A β-sheet offers a binder little to wrap around, so recognition depends on matching the side chains that project from it. On the anti-sigma regulatory factor (Ser/Thr protein kinase) of Actinocorallia herbida, the problem was to complement a sheet on which tryptophans and a leucine lay among arginines, histidines and threonines, covering the nonpolar surface while satisfying its polar neighbors.

The target sequence was: MTQDDLFLTLLASPATPGLARTLISQRLTKWNMTDILDNALIVASELLANAVEAAPGAELRLHLRHVQNPRGILFRVWDPSPRAPLPRATAALTLTSIDAAPEDAWDHGGGWGLPIVQSLSTACGHTPTPPKGKWVWSHLTS

The starting binder was a nanobody (VHH) with this sequence: QVQLQESGGGLVQPGGSLRLSCAASGTISPDYYMGWYRQAPGKERELVASIFEDTETSYAESVEGRFTISRDNVKNTLYLQMNSLKPEDTAMYYCRDSTTNSWGQGTQVTVSS

Structure prediction before any mutation:
Amino acid sequence: MTQDDLFLTLLASPATPGLARTLISQRLTKWNMTDILDNALIVASELLANAVEAAPGAELRLHLRHVQNPRGILFRVWDPSPRAPLPRATAALTLTSIDAAPEDAWDHGGGWGLPIVQSLSTACGHTPTPPKGKWVWSHLTS
Amino acid sequence: QVQLQESGGGLVQPGGSLRLSCAASGTISPDYYMGWYRQAPGKERELVASIFEDTETSYAESVEGRFTISRDNVKNTLYLQMNSLKPEDTAMYYCRDSTTNSWGQGTQVTVSS
């Protein structure tokens, strides 16, 4: 009832994904959703790392919600950068791969540049928030 | 498998009003984000308004204060109330469900005397 949402404002720093993992773990355990916990932590790490890279030092907003029908979670991150999410580099990726993603593909049914998030999410996307920033979000079902 | 159908477009004089509707049908995941986009001839499609669930709204600066997005979850319908219309609002207006990345076919709004 009153605990269906977690809203946080965090600074974009290299420590932010680790703090968020702790808070997400505590909430999913409280909601009896440990069956999706590993996937939720991977998705959260990807979204937060992208936000930190897009807007270092900026204020980020984090929203985690317990959802029903179907049962699961919604996780979203706001950052002030106007750019659609870019692929997060793994240790093997190059800057050339990242630079190849066209910005216009993000609005129309192309991927949104975070393939691990797309593969683990039931649904995911991004939505601009004029005059600045965007929400990047993932829905995971239990 | 979400199908979106826009309606309510038309020809209107400057200063007039229109209300666009977007009916959603088919098997649906939760539709956290819905929005209205528009595309004028020779221009890129742009966000006009978005709504998260039924409470959190965002608007393009060019329409702030004149347009209102809302939704009716019982009817699965998204609305755009457009007031104080200007010739630069002339465009094809599209409904989008961001959860399924689905688009309607569009409804034309033309503002001219």

Residues were numbered sequentially along each chain, not by an antibody scheme. All structures and binding outcomes were computational estimates, and none was measured. Each variant was made from, and compared with, the best design up to that point, called the parent.

The first substitution, T57A, fell in the binder's CDR2, at a threonine with no persistent target contact. The predicted affinity fell, and the starting design remained the parent. The variant could not be placed reliably on the target, a result the contacts did not explain.

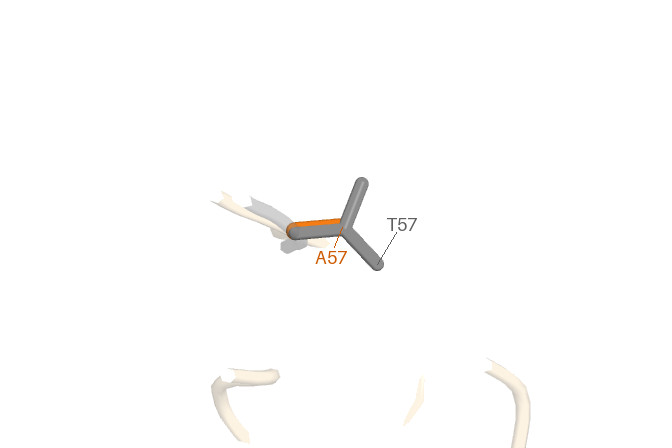
T57A is shown with no target residue near enough to draw; in the close-ups the old side chain is gray, the new one orange and target residues blue. Only one of the repeated predictions is pictured each time, with dashes for its possible hydrogen bonds; a bond that most other predictions lack is treated as absent in the text.

D31S and N101K were made together. D31 in CDR1 had no lasting contact, and N101 in CDR3 grazed the target's D107. This binder was predicted to grip the target better and became the parent. S31 stayed uninvolved and K101 brushed the target's C124, while the binder's Y33 gained packing on target R76 and its P30 lost packing on target H139. The more positive charge may have helped near D107, but neither substitution could be credited separately.

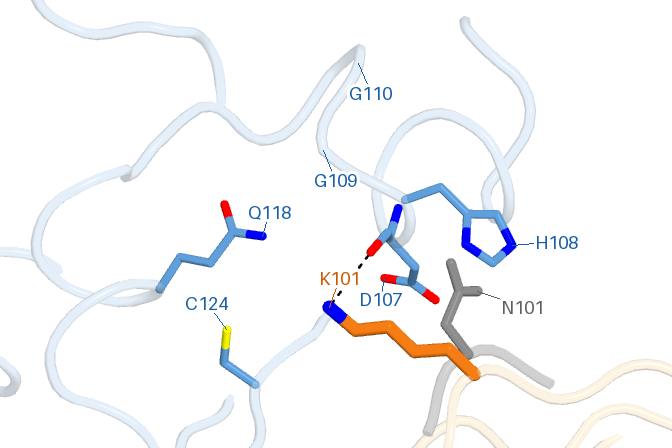
N101K is shown with target D107, H108, G109, G110, Q118 and C124.

S58Y was combined with K101G. S58 in CDR2 skimmed the target's P128, T129 and P130, and K101 lay lightly against C124. The modelled association was weaker than the parent's, and the pair was dropped. No dependable pose emerged. Glycine might have loosened CDR3, though the two effects were not separated here.

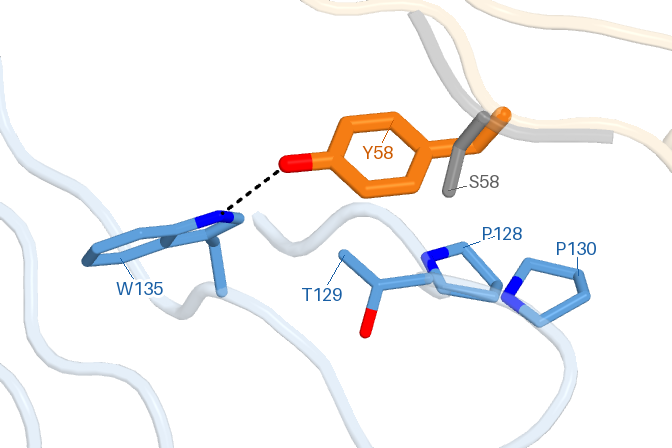
S58Y is shown with target P128, T129, P130 and W135.

Y33L and F52V replaced two aromatic residues. Y33 in CDR1 packed on the target's R76, T127, W135 and W137 and hydrogen-bonded to R76, while F52 in CDR2 lay against H63, L74 and R76. The computed affinity dropped sharply, and neither was kept. The binding geometry became uncertain, perhaps because smaller, branched side chains covered the sheet less well than flat rings.

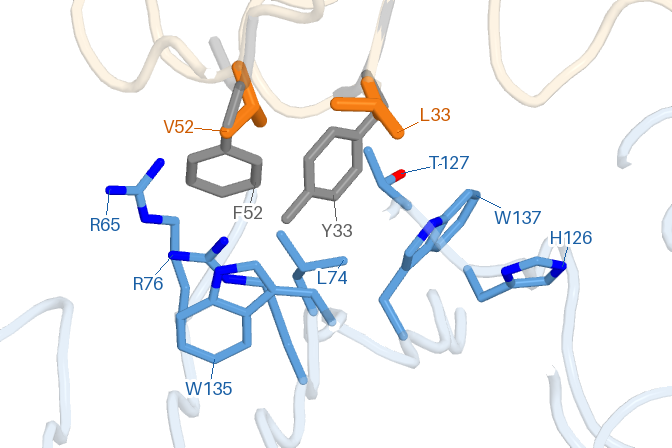
Y33L and F52V are laid onto the parent's pose, with target R65, L74, R76, H126, T127, W135 and W137.

F52I altered only the ring resting on target H63, L74 and R76. The binder was expected to grip far worse, so phenylalanine stayed. Again there was no reliable pose. Since isoleucine is also hydrophobic, the site probably required shape as well: an aromatic face can lie against histidine and arginine as a branched chain cannot.

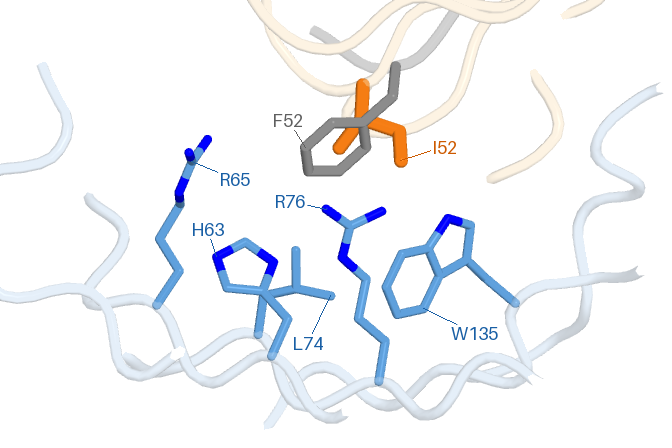
F52I is shown with target H63, R65, L74, R76 and W135.

S58Y was then made alone, at the serine bordering the target's P128 to P130. The predicted association was about as strong as in the parent, which was retained. The tyrosine packed on target T129 and hydrogen-bonded to W135, yet these contacts brought no clear advantage. The result did point to K101G as a contributor to the earlier loss.

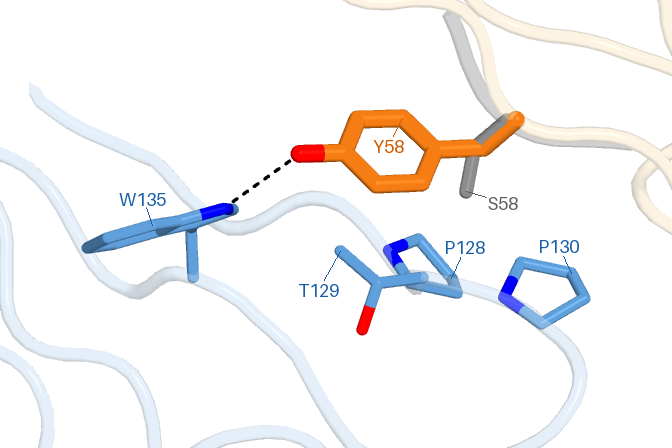
S58Y is shown beside target P128, T129, P130 and W135.

Y33F was paired with R96H. The first removed the hydroxyl from the ring that touched target R76, T127, W135 and W137, and the second replaced a CDR3 arginine with no regular contact. The predicted affinity rose, and both were carried forward. F33 kept the packing but gave up the hydrogen bond to R76, and H96 remained out of contact. That bond appeared dispensable, although the gain could have come from either substitution.

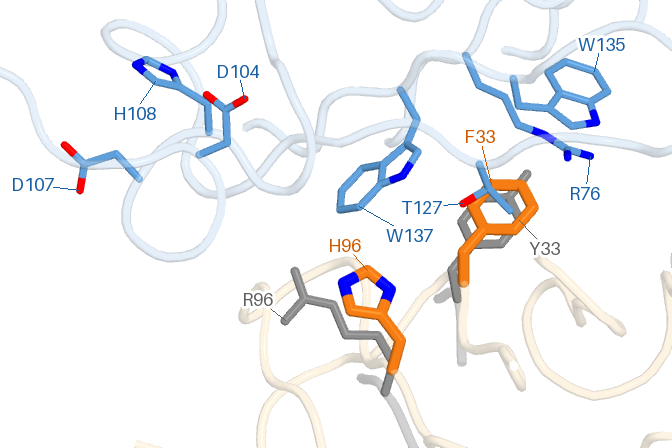
Y33F and R96H are shown with target R76, D104, D107, H108, T127, W135 and W137.

S58Y was introduced into this new parent, where the serine packed on target T129. The binder was predicted to grip better, and the tyrosine was adopted. Y58 packed on T129 and P130 and hydrogen-bonded to W135, while the binder's F33 lost its packing on R76. The ring's reach to the proline may have made the difference, and the value of the substitution seemed to depend on the surrounding sequence.

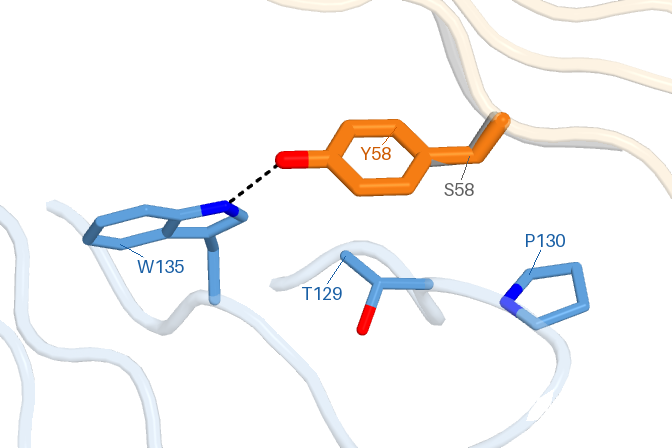
S58Y is shown with target T129, P130 and W135.

S98D changed a CDR3 serine that made only glancing contact with the target's C124, T127 and W137. The computed association was stronger than the parent's, and this variant took its place. D98 packed on G125 and W137 and formed hydrogen bonds with the H126 backbone, T127 and W137. The carboxylate probably reached a cluster of donors that the shorter serine had left unused.

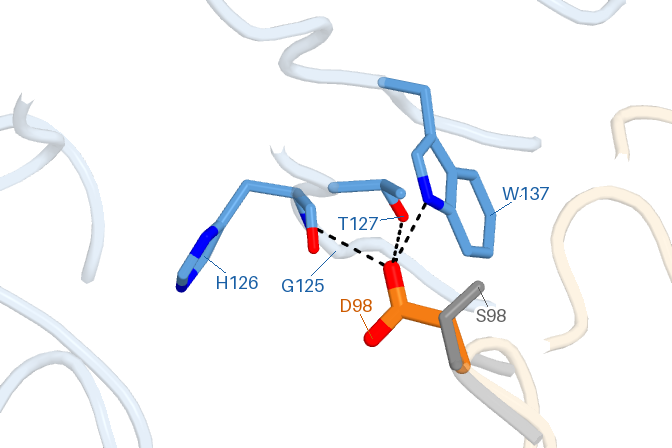
S98D is shown with target G125, H126, T127 and W137.

E53D shortened the CDR2 glutamate that formed a salt bridge with target R65, and the accompanying H96R restored arginine at a position without steady contact. The modelled affinity fell, and the parent stood. The salt bridge survived, R96 found no partner, and the binder's F52 gained packing on R65. However, the binder's D98 lost its hydrogen bonds to the target's H126 backbone and W137, and its Y32 left W137. The arginine may have disturbed nearby D98, or the shorter acid may have shifted the binder.

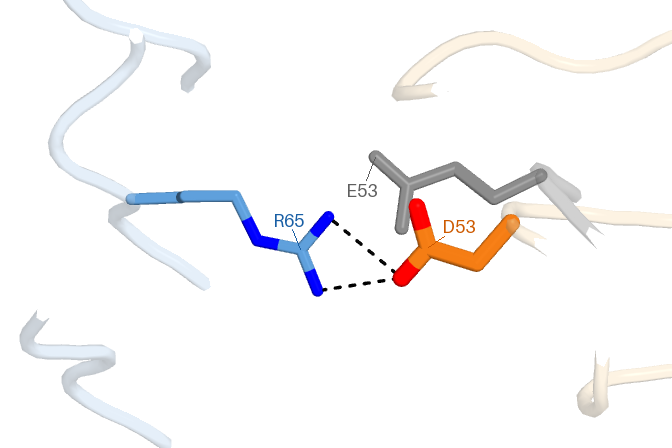
E53D is shown with target R65.

E53D was next combined with Y59E, again changing the partner of target R65 and also replacing a CDR2 tyrosine that grazed P130. This binder was predicted to grip worse and was set aside. D53 held the salt bridge and E59 still grazed P130. The binder's F33 and F52 gained packing on target R76 and R65 respectively, and its S50 hydrogen-bonded to the P128 backbone, but Y32 again left W137. This recurring loss suggested that the shorter acid displaced the binder, though E53D was never tested alone.

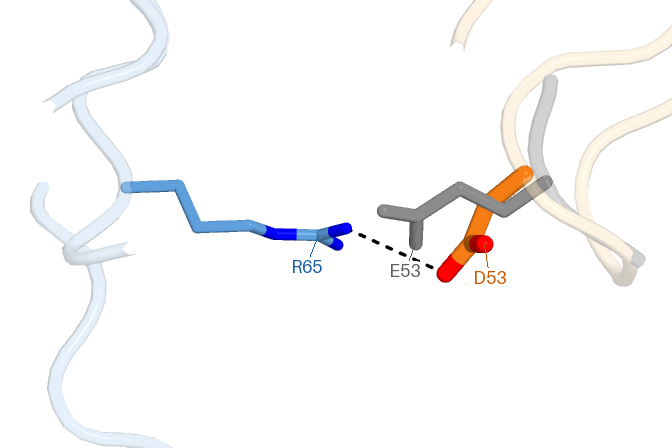
E53D is shown beside target R65.

Y32N and F52E put polar groups in place of rings. Y32 in CDR1 packed on the target's L74, W137 and H139 and hydrogen-bonded to H139, and F52 covered H63, L74 and R76. The predicted association was much weaker than the parent's, and both were discarded. No trustworthy pose remained. Even with arginines nearby, a carboxylate apparently could not make up for the lost nonpolar cover around L74.

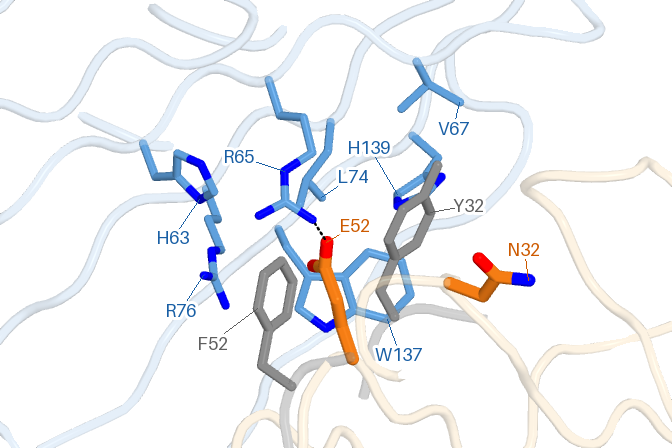
F52E and Y32N are shown with target H63, R65, V67, L74, R76, W137 and H139.

F52N was made with E56D. Besides removing the ring over target H63, L74 and R76, this shortened a CDR2 glutamate that formed a salt bridge with R76 and a hydrogen bond with W135. The computed affinity fell steeply, leaving the parent in place. The variant had no well-defined pose. Loss of the ring could have sufficed, so little could be inferred about D56.

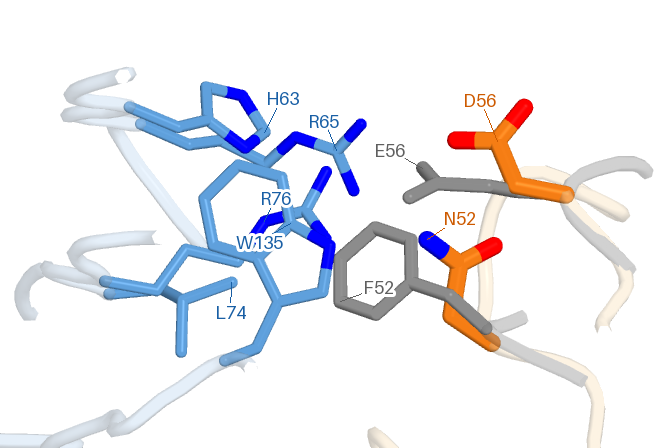
F52N and E56D are laid onto the parent's pose, with target H63, R65, L74, R76 and W135.

T57A was revisited in the current parent, where the threonine still had no steady contact. The binder was expected to grip about the same, and threonine was retained. A57 was likewise uninvolved, although the binder's S50 gained a hydrogen bond to the target's P128 backbone. The improved interface may have tolerated a perturbation that the starting design could not.

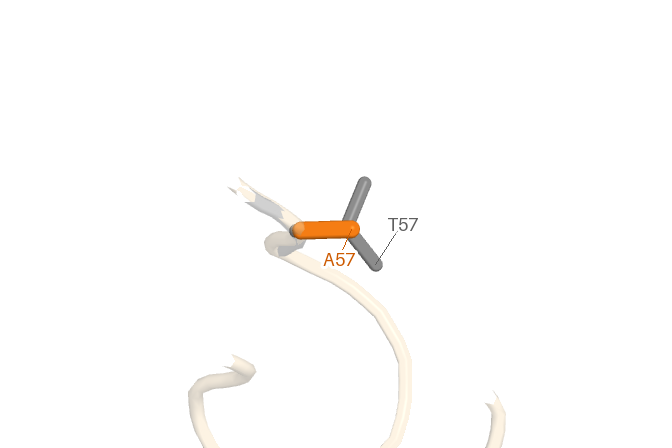
T57A is shown with no target residue close enough to draw.

F33W enlarged the ring packed on target T127, W135 and W137. The modelled association was far weaker than the parent's, so phenylalanine remained. W33 touched the same residues, but the binder's Y32 lost contact with W137. The indole was plausibly too bulky, holding its neighbor away from the sheet.

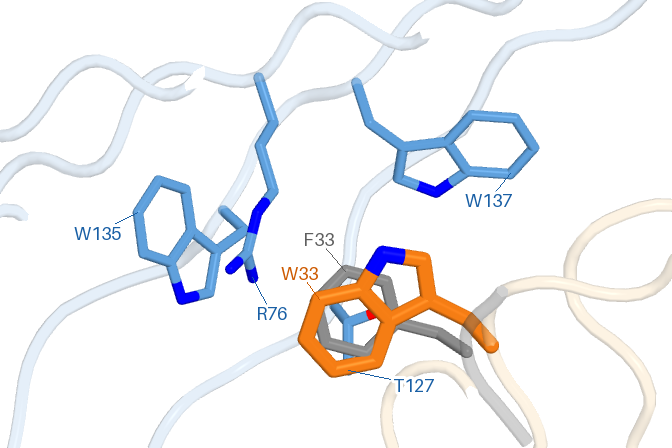
F33W is shown with target R76, T127, W135 and W137.

Y32F removed the hydroxyl from the residue that packed on target L74, W137 and H139 and hydrogen-bonded to H139. The predicted affinity stayed about where it was, and the parent was kept. F32 lost the hydrogen bond but preserved the packing and added V67, suggesting that the ring mattered more than the hydroxyl.

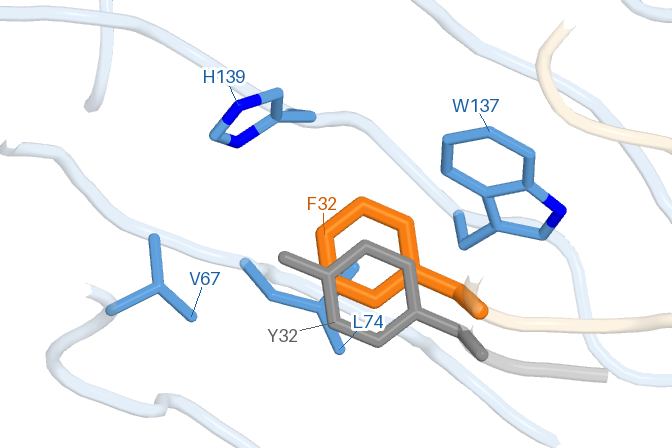
Y32F is shown with target V67, L74, W137 and H139.

The best design overall carried D31S, Y33F, S58Y, R96H, S98D and N101K. It was predicted to bind far better than the starting nanobody, through a confidently modelled interface.

Its sequence was: QVQLQESGGGLVQPGGSLRLSCAASGTISPSYFMGWYRQAPGKERELVASIFEDTETYYAESVEGRFTISRDNVKNTLYLQMNSLKPEDTAMYYCHDDTTKSWGQGTQVTVSS

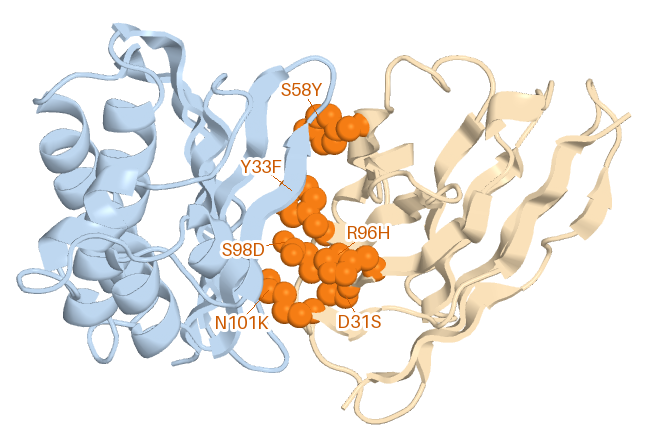
The final complex is shown with the target pale blue, the binder pale orange and the side chains that differ from the start as orange spheres.

For this target, the predictions favored a core of aromatic rings of the right size: F52 over the target's H63, L74 and R76, F33 against T127, W135 and W137, and tyrosine or phenylalanine at 32 against L74, W137 and H139. Around that core they favored glutamates at 53 and 56 to meet target R65 and R76, and aspartate at 98 for the donors of H126, T127 and W137. Tyrosine at 58, beside T129 and W135, helped only once F33 and H96 were present, while the support for S31, H96 and K101 came solely from combined substitutions. The predictions argued most strongly against aliphatic or polar residues at 52 and tryptophan at 33, and more tentatively against a shorter acid at 53 or glycine at 101.